Mutating a minibinder against a restriction endonuclease S subunit

The target was the S subunit of a Bacteroidales restriction endonuclease, or possibly one domain of it. Its site was a largely helical surface, bordered by loops, that mixed hydrophobic and charged side chains. An 87-residue minibinder met it mainly through helices 1 and 3. All structures and binding changes described here were computed, and none was measured.

Target sequence: MEQWKEYKLSDILSIVSGFAYKGEYLGKGESLLLGMGCVSYSELFLEKGMRPYAGEFPERYSVEAGDIVLATRQQSDNLPILGMPAIVPQKFKGKKMVFGANLYKVVPKSPEFPIDYIYWLLKTPAYIRHIRSCQTGTTVRMITKANIEDYAFMCPCKEQRNQISKLLWDIEMKIVLNRRINDNLEQQAQALFK

Starting binder: SIEDDLIELKEKLLKLFYELFNKKPDPEEVKQFIEAIIKFVKEIIKSLKDEKKPSNAPIIQFLEFIIIVLKKIKKEAEEQEKKRKKR

Predicted structure:
């Protein structure tokens, strides 16, 4: 096994703050605003966290399909999403999208650290424990960019990163497919007995 | 169920690749953990083969590929252990 190297998140990515949108523009317009409701501890992305938005916004606050956003805060211990990632589905490619101030956006610094690998890195228990050790607030938990960027971890070479990322994504896709098949069979059975 | 087994496998792989290696673990610890994952995957494959469903073939092939990759990682850990023992 090639020797794994120690990194901080700041070595491989940048964290960008979200847009302070105006509520009067929500619910209308051609753009989609991503809110904290997009983030889940168990799913890749929750589309119900997206809302139409009619306002103008600077290009630096745009987000694209395949990008990772992070929850900047957590309002309930029952929804432990602080610092956790959501990855924007490819179905939104070409859609004009903006991420709100309750989210950070992850920007990879190099193609040697692909966003797929970074996504899974941010799902590990070690990362989650780091976030919990740095969080502030008692009722509403919050995390800073600097505290996220300070997370230290071991990282394999590029070839191993790609192999690990592929295995985890392949497993996730098998889980999703199997869940869809089971849901379809259950719906068909219910229809037959009505 | 296979969905539950796949979720458990995903969690074991996340622990191996990100959490365990983050601690700079002993190569013997890595080897033993990989052996446990391989055993778990083999049990899943056996269960799927015992069902005798042709529709299981693609997921069995996927699981067999995971074993091949895990064996390569285990061999690398064994080589690291041998280097430490030689000097």
């Amino acid at each position: 096994m090639e020797q794994w190297k120690e990194y901080k998140l700041s070595d491989i990515l940048s964290i960008v703050s979200g847009f302070a949108y105006k509520g009067e523009y929500l619910g209308k317009g051609e753009s989609l605003l991503l809110g904290m409701g997009c983030v889940s501890y168990s799913e890749l992305f929750l589309e119900k966290g997206m809302r139409p938005y009619a306002g103008e916004f600077p290009e630096r606050y745009s987000v694209e399909a395949g990008d990772i956003v992070l929850a900047t805060r957590q309002q309930s211990d029952n929804l432990p999403i602080l610092g956790m990632p959501a990855i924007v589905p490819q179905k939104f490619k070409g859609k004009k999208m903006v991420f709100g101030a309750n989210l950070y956006k992850v920007v990879p610094k190099s193609p040697e650290f692909p966003i797929d690998y970074i996504y899974w890195l941010l799902k590990t228990p070690a990362y989650i424990r780091h976030i919990r050790s740095c969080q502030t607030g008692t009722t509403v938990r919050m995390i800073t960019k600097a505290n996220i960027e300070d997370y230290a971890f071991m990282c394999p070479c590029k070839e191993q990163r790609n192999q690990i990322s592929k295995l985890l994504w392949d497993i996730e896709m098998k889980i999703v497919l199997n869940r869809r098949i089971n849901d379809n069979l259950e719906q068909q059975a219910q229809a037959l007995f009505k | 169920s296979i969905e539950d087994d796949l979720i458990e496998l995903k969690e074991k792989l996340l622990k191996l690749f990100y959490e365990l290696f983050n601690k700079k673990p002993d190569p013997e610890e890595v080897k033993q953990f990989i052996e446990a994952i391989i055993k778990f995957v083999k049990e899943i494959i056996k269960s799927l083969k015992d069902e005798k469903k042709p529709s299981n073939a693609p997921i069995i092939q996927f699981l067999e590929f995971i074993i091949i990759v895990l064996k390569k990682i285990k061999k690398e850990a064994e080589e690291q252990e041998k280097k430490r023992k030689k000097r």

Mutations always refer to the binder, and target residues are identified as such. Each mutant was made from, and compared with, the best design so far.

1. K23F replaced a loop lysine that had no stable contact with the target. The calculation disfavored it. The phenylalanine only grazed target M154, so it probably buried too little of its ring to be useful in this pose.

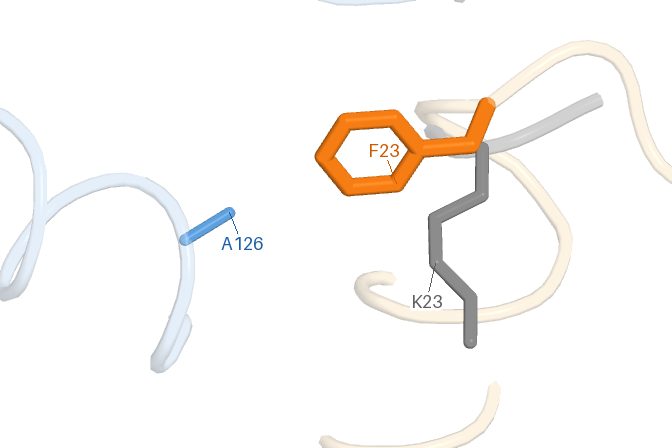
K23F is shown near target A126, with the old side chain gray, the new one orange and target residues blue. Dashes in these pictures mark polar contacts in a single prediction; only those that persist from model to model count as bonds in the text.

2. L6Y changed a helix 1 leucine that rested against target K174 and I175. Predicted binding was far worse, and the mutant could not be placed reliably. The rigid, hydroxyl-bearing ring may have suited this spot poorly.

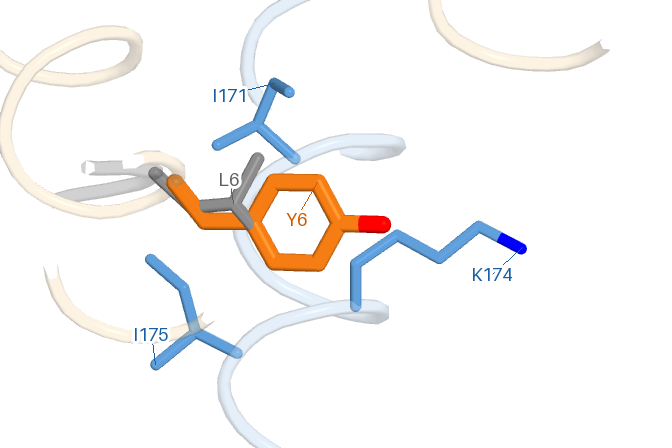
L6Y is shown with target I171, K174 and I175.

3. I2L/L9Q/Y18M/F21M altered helix 1. I2 had brushed target N178, L9 had met target I171, Y18 had lain among target Y117, W120, L121, T124 and I164, and F21 had touched target W4. The calculation strongly disfavored the mutant and gave no dependable pose. Lost hydrophobic packing was a plausible cause, but no single mutation could be blamed.

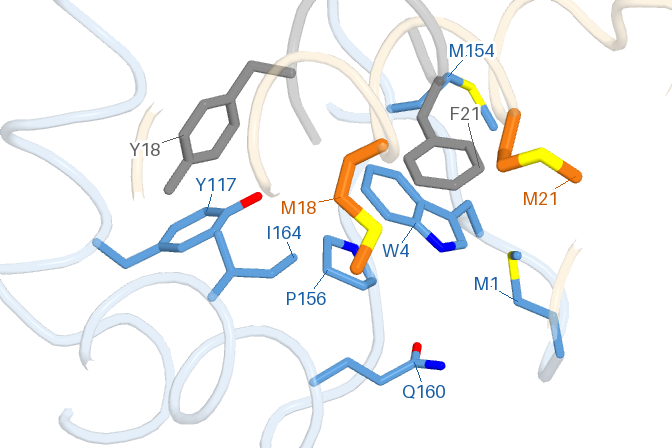
Y18M/F21M is overlaid on the earlier design's pose, with target W4, Y117 and I164 nearby.

4. F17L exchanged the helix 1 ring that contacted target I164 and L167 for a smaller side chain. This mutant was predicted to bind far worse, with no trustworthy placement. Leucine is also hydrophobic, so the size or flat shape of phenylalanine probably mattered.

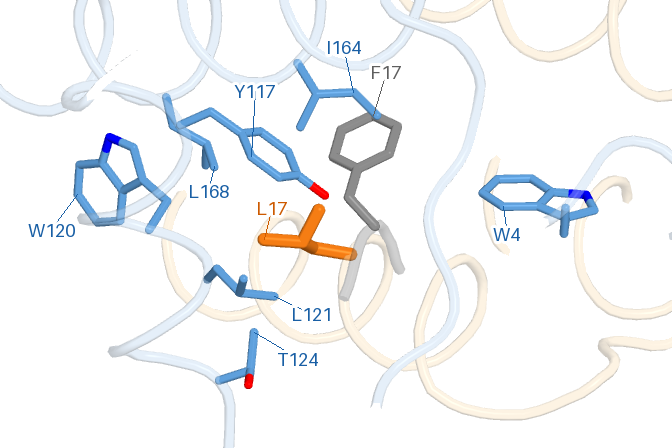
F17L is shown among target Y117, W120, I164 and L168.

5. F62Y added a hydroxyl to a helix 3 ring lying against target D170, I171 and K174. It was strongly disfavored by the calculation. The tyrosine kept the charged neighbors but lost target I171, and several helix 1 contacts disappeared too. Accommodating the hydroxyl may have pulled the ring off its hydrophobic partner.

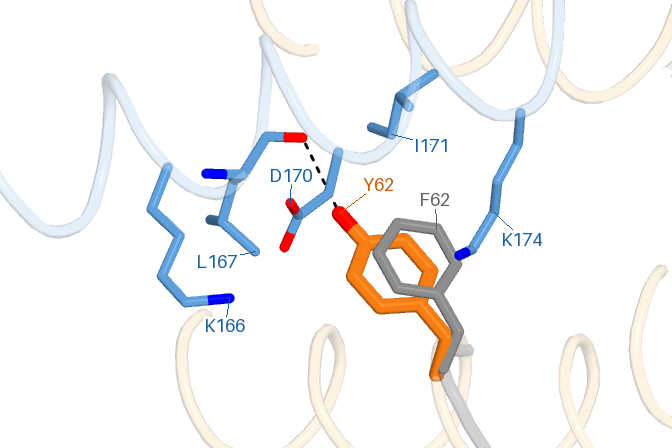
F62Y is shown with target D170, I171 and K174.

6. I2K/I7V/E19K/E76R spanned helices 1 and 3. I2 had skimmed target N178, I7 had touched target I175, and E19 had formed a salt bridge with target R129. E76 had contacted target M1 and hydrogen-bonded to target Q160. The mutant was predicted to bind worse. In a shifted pose, K2 and V7 kept their predecessors' partners, K19 had none, and R76 paired with target E159 while touching target Q160. The new salt bridge apparently did not offset the other changes.

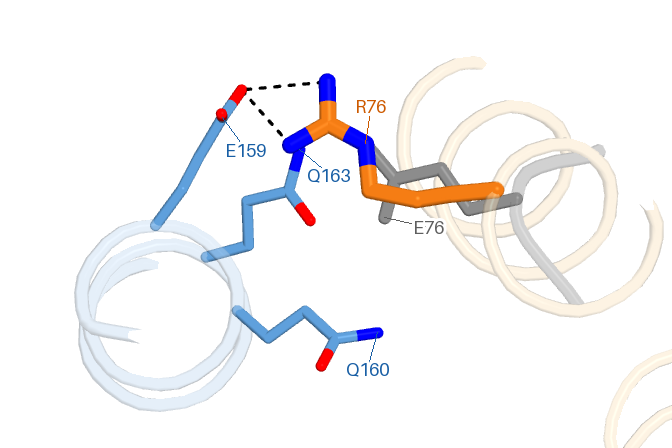
E76R is shown with target E159, Q160 and Q163, the old binder overlaid on the new pose.

7. F21Y/K24W changed the ring beside target W4 and a loop lysine with no lasting contact. The calculation heavily disfavored the pair and left the pose uncertain. Added bulk may have crowded the end of helix 1, although the two effects could not be separated.

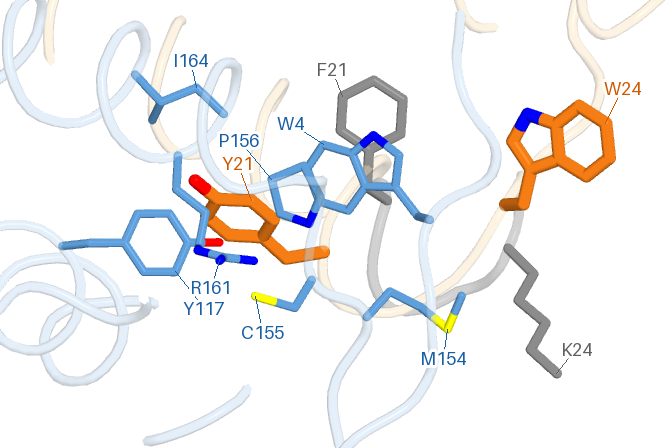
F21Y/K24W is overlaid on the earlier design's pose, near target W4, M154 and P156.

8. E76S shortened the helix 3 glutamate that reached target M1 and Q160. Predicted binding worsened. Serine still hydrogen-bonded to target Q160 but no longer touched target M1, and binder N22 lost its hydrogen bond to the target M154 backbone. Keeping the local hydrogen bond was seemingly not enough.

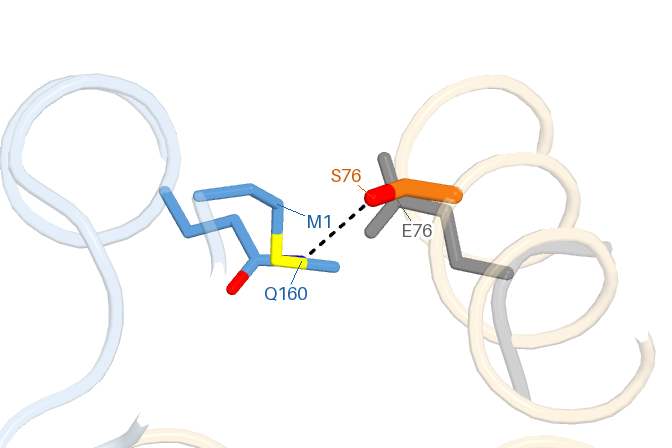
E76S is shown with target M1 and Q160.

9. E76M put a long, nonpolar side chain in place of the same glutamate. The calculation disfavored it. Methionine lay against target Q160 without the hydrogen bond or the target M1 contact, while binder Y18 traded target Y117 and W120 for A126 and R129. Every replacement of E76 so far had lost target M1, suggesting that this contact helped in the starting pose.

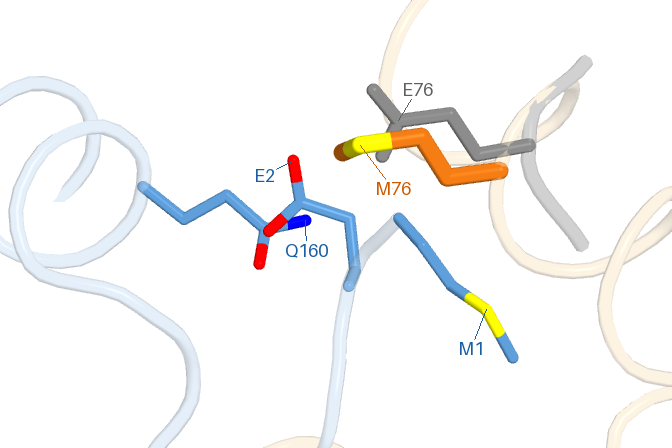
E76M is shown with target M1, E2 and Q160.

10. L6Q/L14V/Y18L/E19K ran along helix 1. L6 had touched target K174 and I175, L14 target W120 and L168, and Y18 the patch around target Y117 and W120, while E19 had paired with target R129. The mutant was predicted to bind far worse and had no reliable pose. Thinning the hydrophobic face while reversing a charge probably removed too much at once.

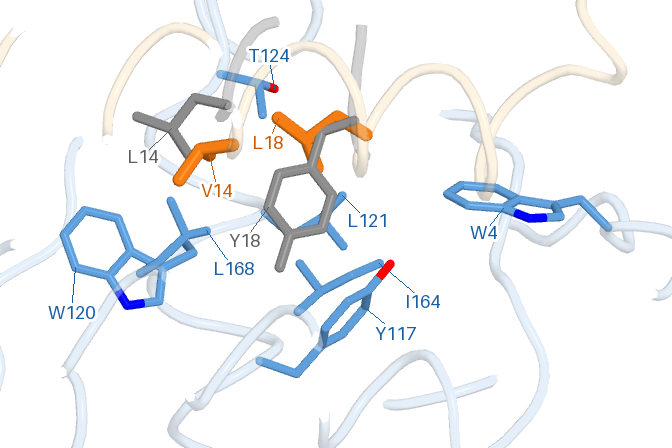
Y18L and L14V are overlaid on the earlier design's pose, with target Y117, W120 and L168 nearby.

11. L6W/F21V enlarged the residue beside target K174 and I175 and shrank the one beside target W4. The pair was disfavored by the calculation. The pose moved: W6 added target I171 to its neighbors, and V21 touched target L121 and made a backbone hydrogen bond with target M154. Binder E3 lost its packing against target R179. As with L6Y, a large ring at position 6 may have been awkward, though here it was not tested alone.

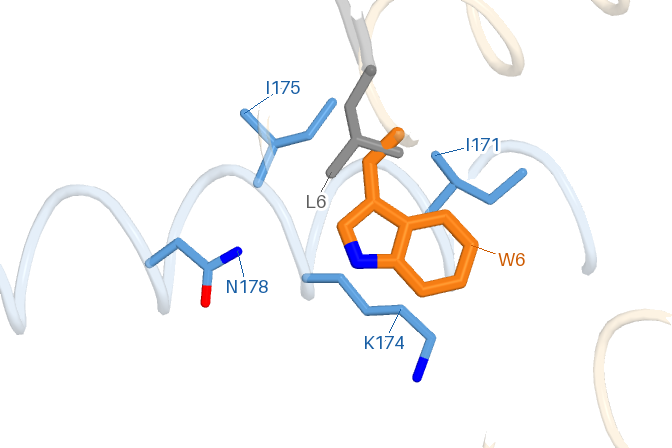
L6W is shown with target I171, K174, I175 and N178.

12. Y18N/L20M replaced the tyrosine lying among target Y117, W120, L121, T124 and I164, along with a helix 1 leucine that had no steady partner. The calculation favored this mutant, which became the best design so far. N18 touched target T124 and P125 and hydrogen-bonded to the target A126 backbone, while M20 reached target P156 and Q160. The binder shifted, giving up the salt bridge to target R129 and bringing F17 against target Y117 and W120. The smaller N18 may have made room for F17 while M20 added packing, but neither mutation was tested alone.

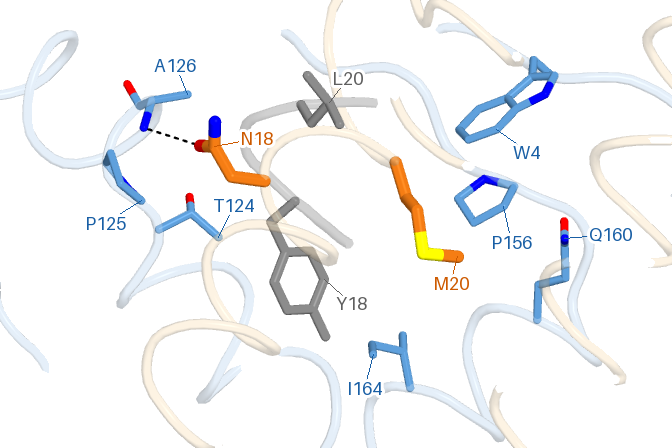
Y18N/L20M is shown with target T124, P125, A126, P156 and Q160.

13. K10M/L13M/F21Y/E76K was built on Y18N/L20M. K10 had touched target W120 and I175 and formed a salt bridge with target E172, and L13 had met target L167, L168 and I171. F21 had nestled among target Y117, L121 and the loop around M154, and E76 had touched target Q160. The mutant was predicted to bind worse. M10 made nonpolar contacts but no salt bridge, M13 lost target L168, and K76 found no stable partner. Y21 lay against target W4, P156 and I164, without the earlier backbone hydrogen bond to target M154. Any of these losses could have contributed.

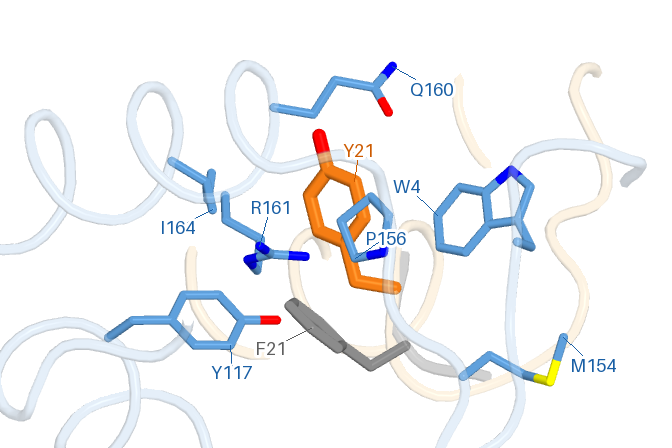
F21Y is shown with target W4, Y117, M154, P156 and I164.

14. F65H changed a helix 3 phenylalanine that had no persistent target contact. Predicted binding improved, and H65 was carried forward with N18 and M20. The histidine made no steady contact either, so the interface contacts did not explain the gain.

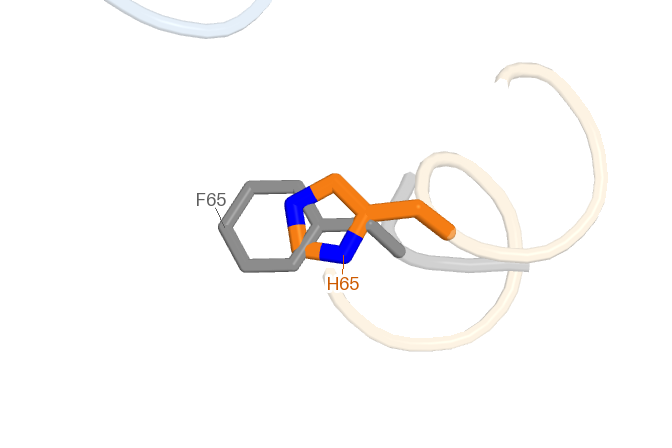
F65H is shown with no target residue close enough to be drawn.

15. E3L/I7M/L13P/I66V altered E3, which had paired with target R179, and I7, which had touched target I175. L13 and I66 had both met target L167 and I171, with L13 also reaching target L168. The calculation strongly disfavored the mutant. The pose shifted, L3, M7 and V66 lacked stable contacts, and P13 kept only target L167. Proline may have distorted helix 1, compounding the lost salt bridge and packing.

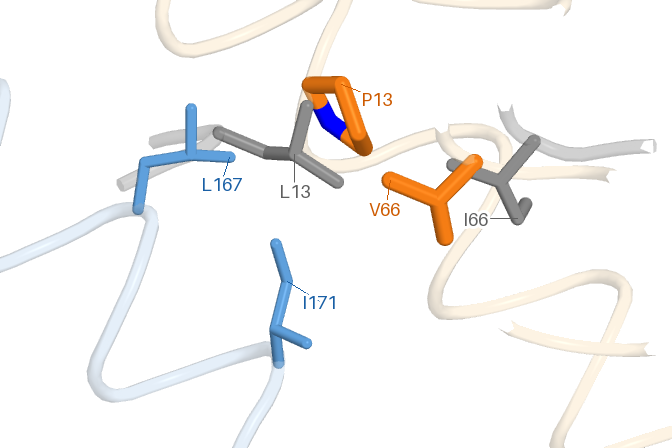
L13P and I66V are shown with target L167 and I171, the old binder overlaid on the new pose.

16. L14I/I73L swapped isomers at one position beside target W120, K123 and L168 and another beside target Q163. Predicted binding was essentially unchanged, and neither mutation was kept. Of its former partners I14 retained only target W120, whereas L73 added target Q160, so the losses and gains may have balanced.

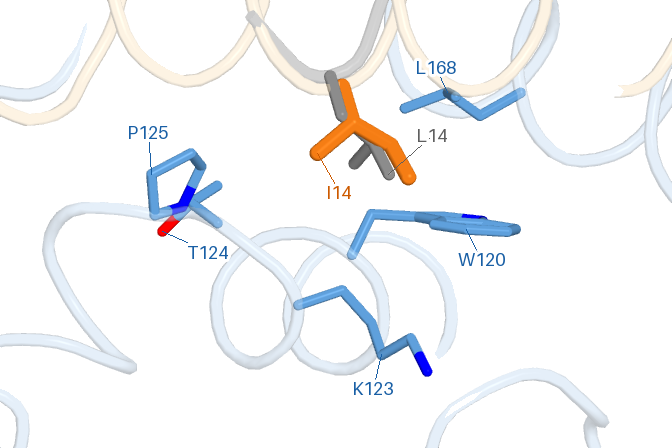
L14I is shown with target W120, K123 and L168.

17. M20V/F62L shortened the methionine touching target Q160 and replaced the ring against target D170, I171 and K174. This mutant was predicted to bind far worse. V20 merely brushed target W4, and L62 lost target I171, as Y62 had. That recurrence suggested that the I171 contact mattered, although M20V could also have been responsible.

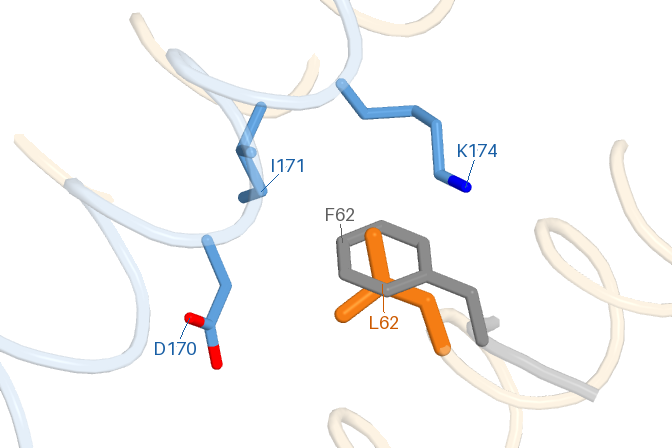
F62L is shown with target D170, I171 and K174.

18. F21T/K23F/V69S/E76M changed the end of helix 1, the following loop and helix 3. F21 had contacted target Y117 and M154 through P156, and K23 had by now paired with target E6 and touched target M154. V69 had met target L167, and E76 had hydrogen-bonded to target Q163. The calculation favored the mutant, and all its mutations were kept. T21 made a backbone hydrogen bond with target M154, and F23 lay against target E6, A152 and M154. S69 stayed beside target L167, and M76 stretched along target E159, Q160 and Q163. K23F and E76M had each been disfavored in the starting design, so the changed pose or accompanying mutations may have given them better surroundings. No single mutation could be credited.

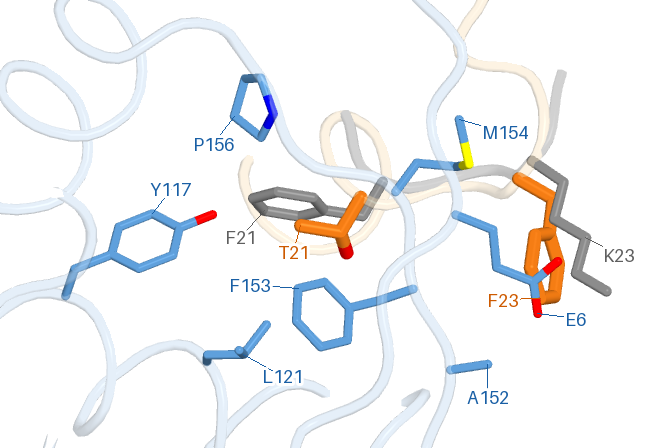
F21T/K23F is shown with target E6, A152, F153 and M154.

The best design overall carried Y18N/L20M/F21T/K23F/F65H/V69S/E76M. It was predicted to bind far better than the starting binder, with a confidently modelled interface.

Final binder: SIEDDLIELKEKLLKLFNEMTNFKPDPEEVKQFIEAIIKFVKEIIKSLKDEKKPSNAPIIQFLEHIIISLKKIKKMAEEQEKKRKKR

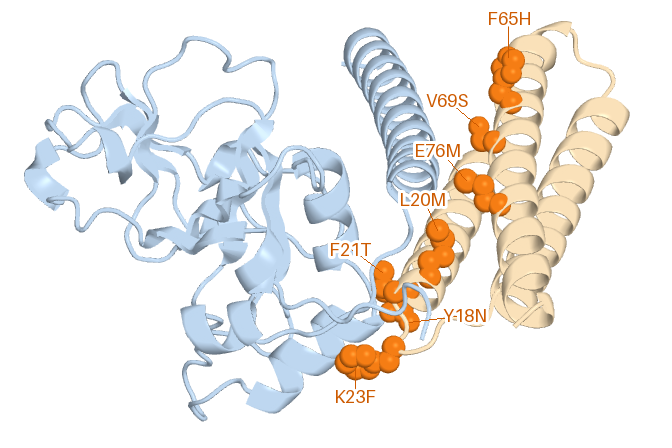
The final complex is shown with the target pale blue, the binder pale orange and the side chains that differ from the start as orange spheres.

The predictions favored a hydrophobic binder face along the target's I164, L167, L168, I171 and I175. Single mutations gave the clearest support to leucine at binder position 6 and phenylalanine at 17 and 62, with F17 finally lying among target Y117, W120 and L121 and F62 against target I171. Binder L9, L13, L14 and I66 completed this face, and E3 and K10 supplied salt bridges to target R179 and E172.

Around the edges, the calculation favored combinations: a small polar residue at 18 with methionine at 20, and threonine at 21 with phenylalanine at 23, serine at 69 and methionine at 76. It also preferred histidine to phenylalanine at 65, away from the target. The predictions argued against tyrosine at 6 or 62 and leucine at 17 and, less directly, against proline within helix 1, stripping several hydrophobic contacts together, or introducing positive charges at 19 and 76.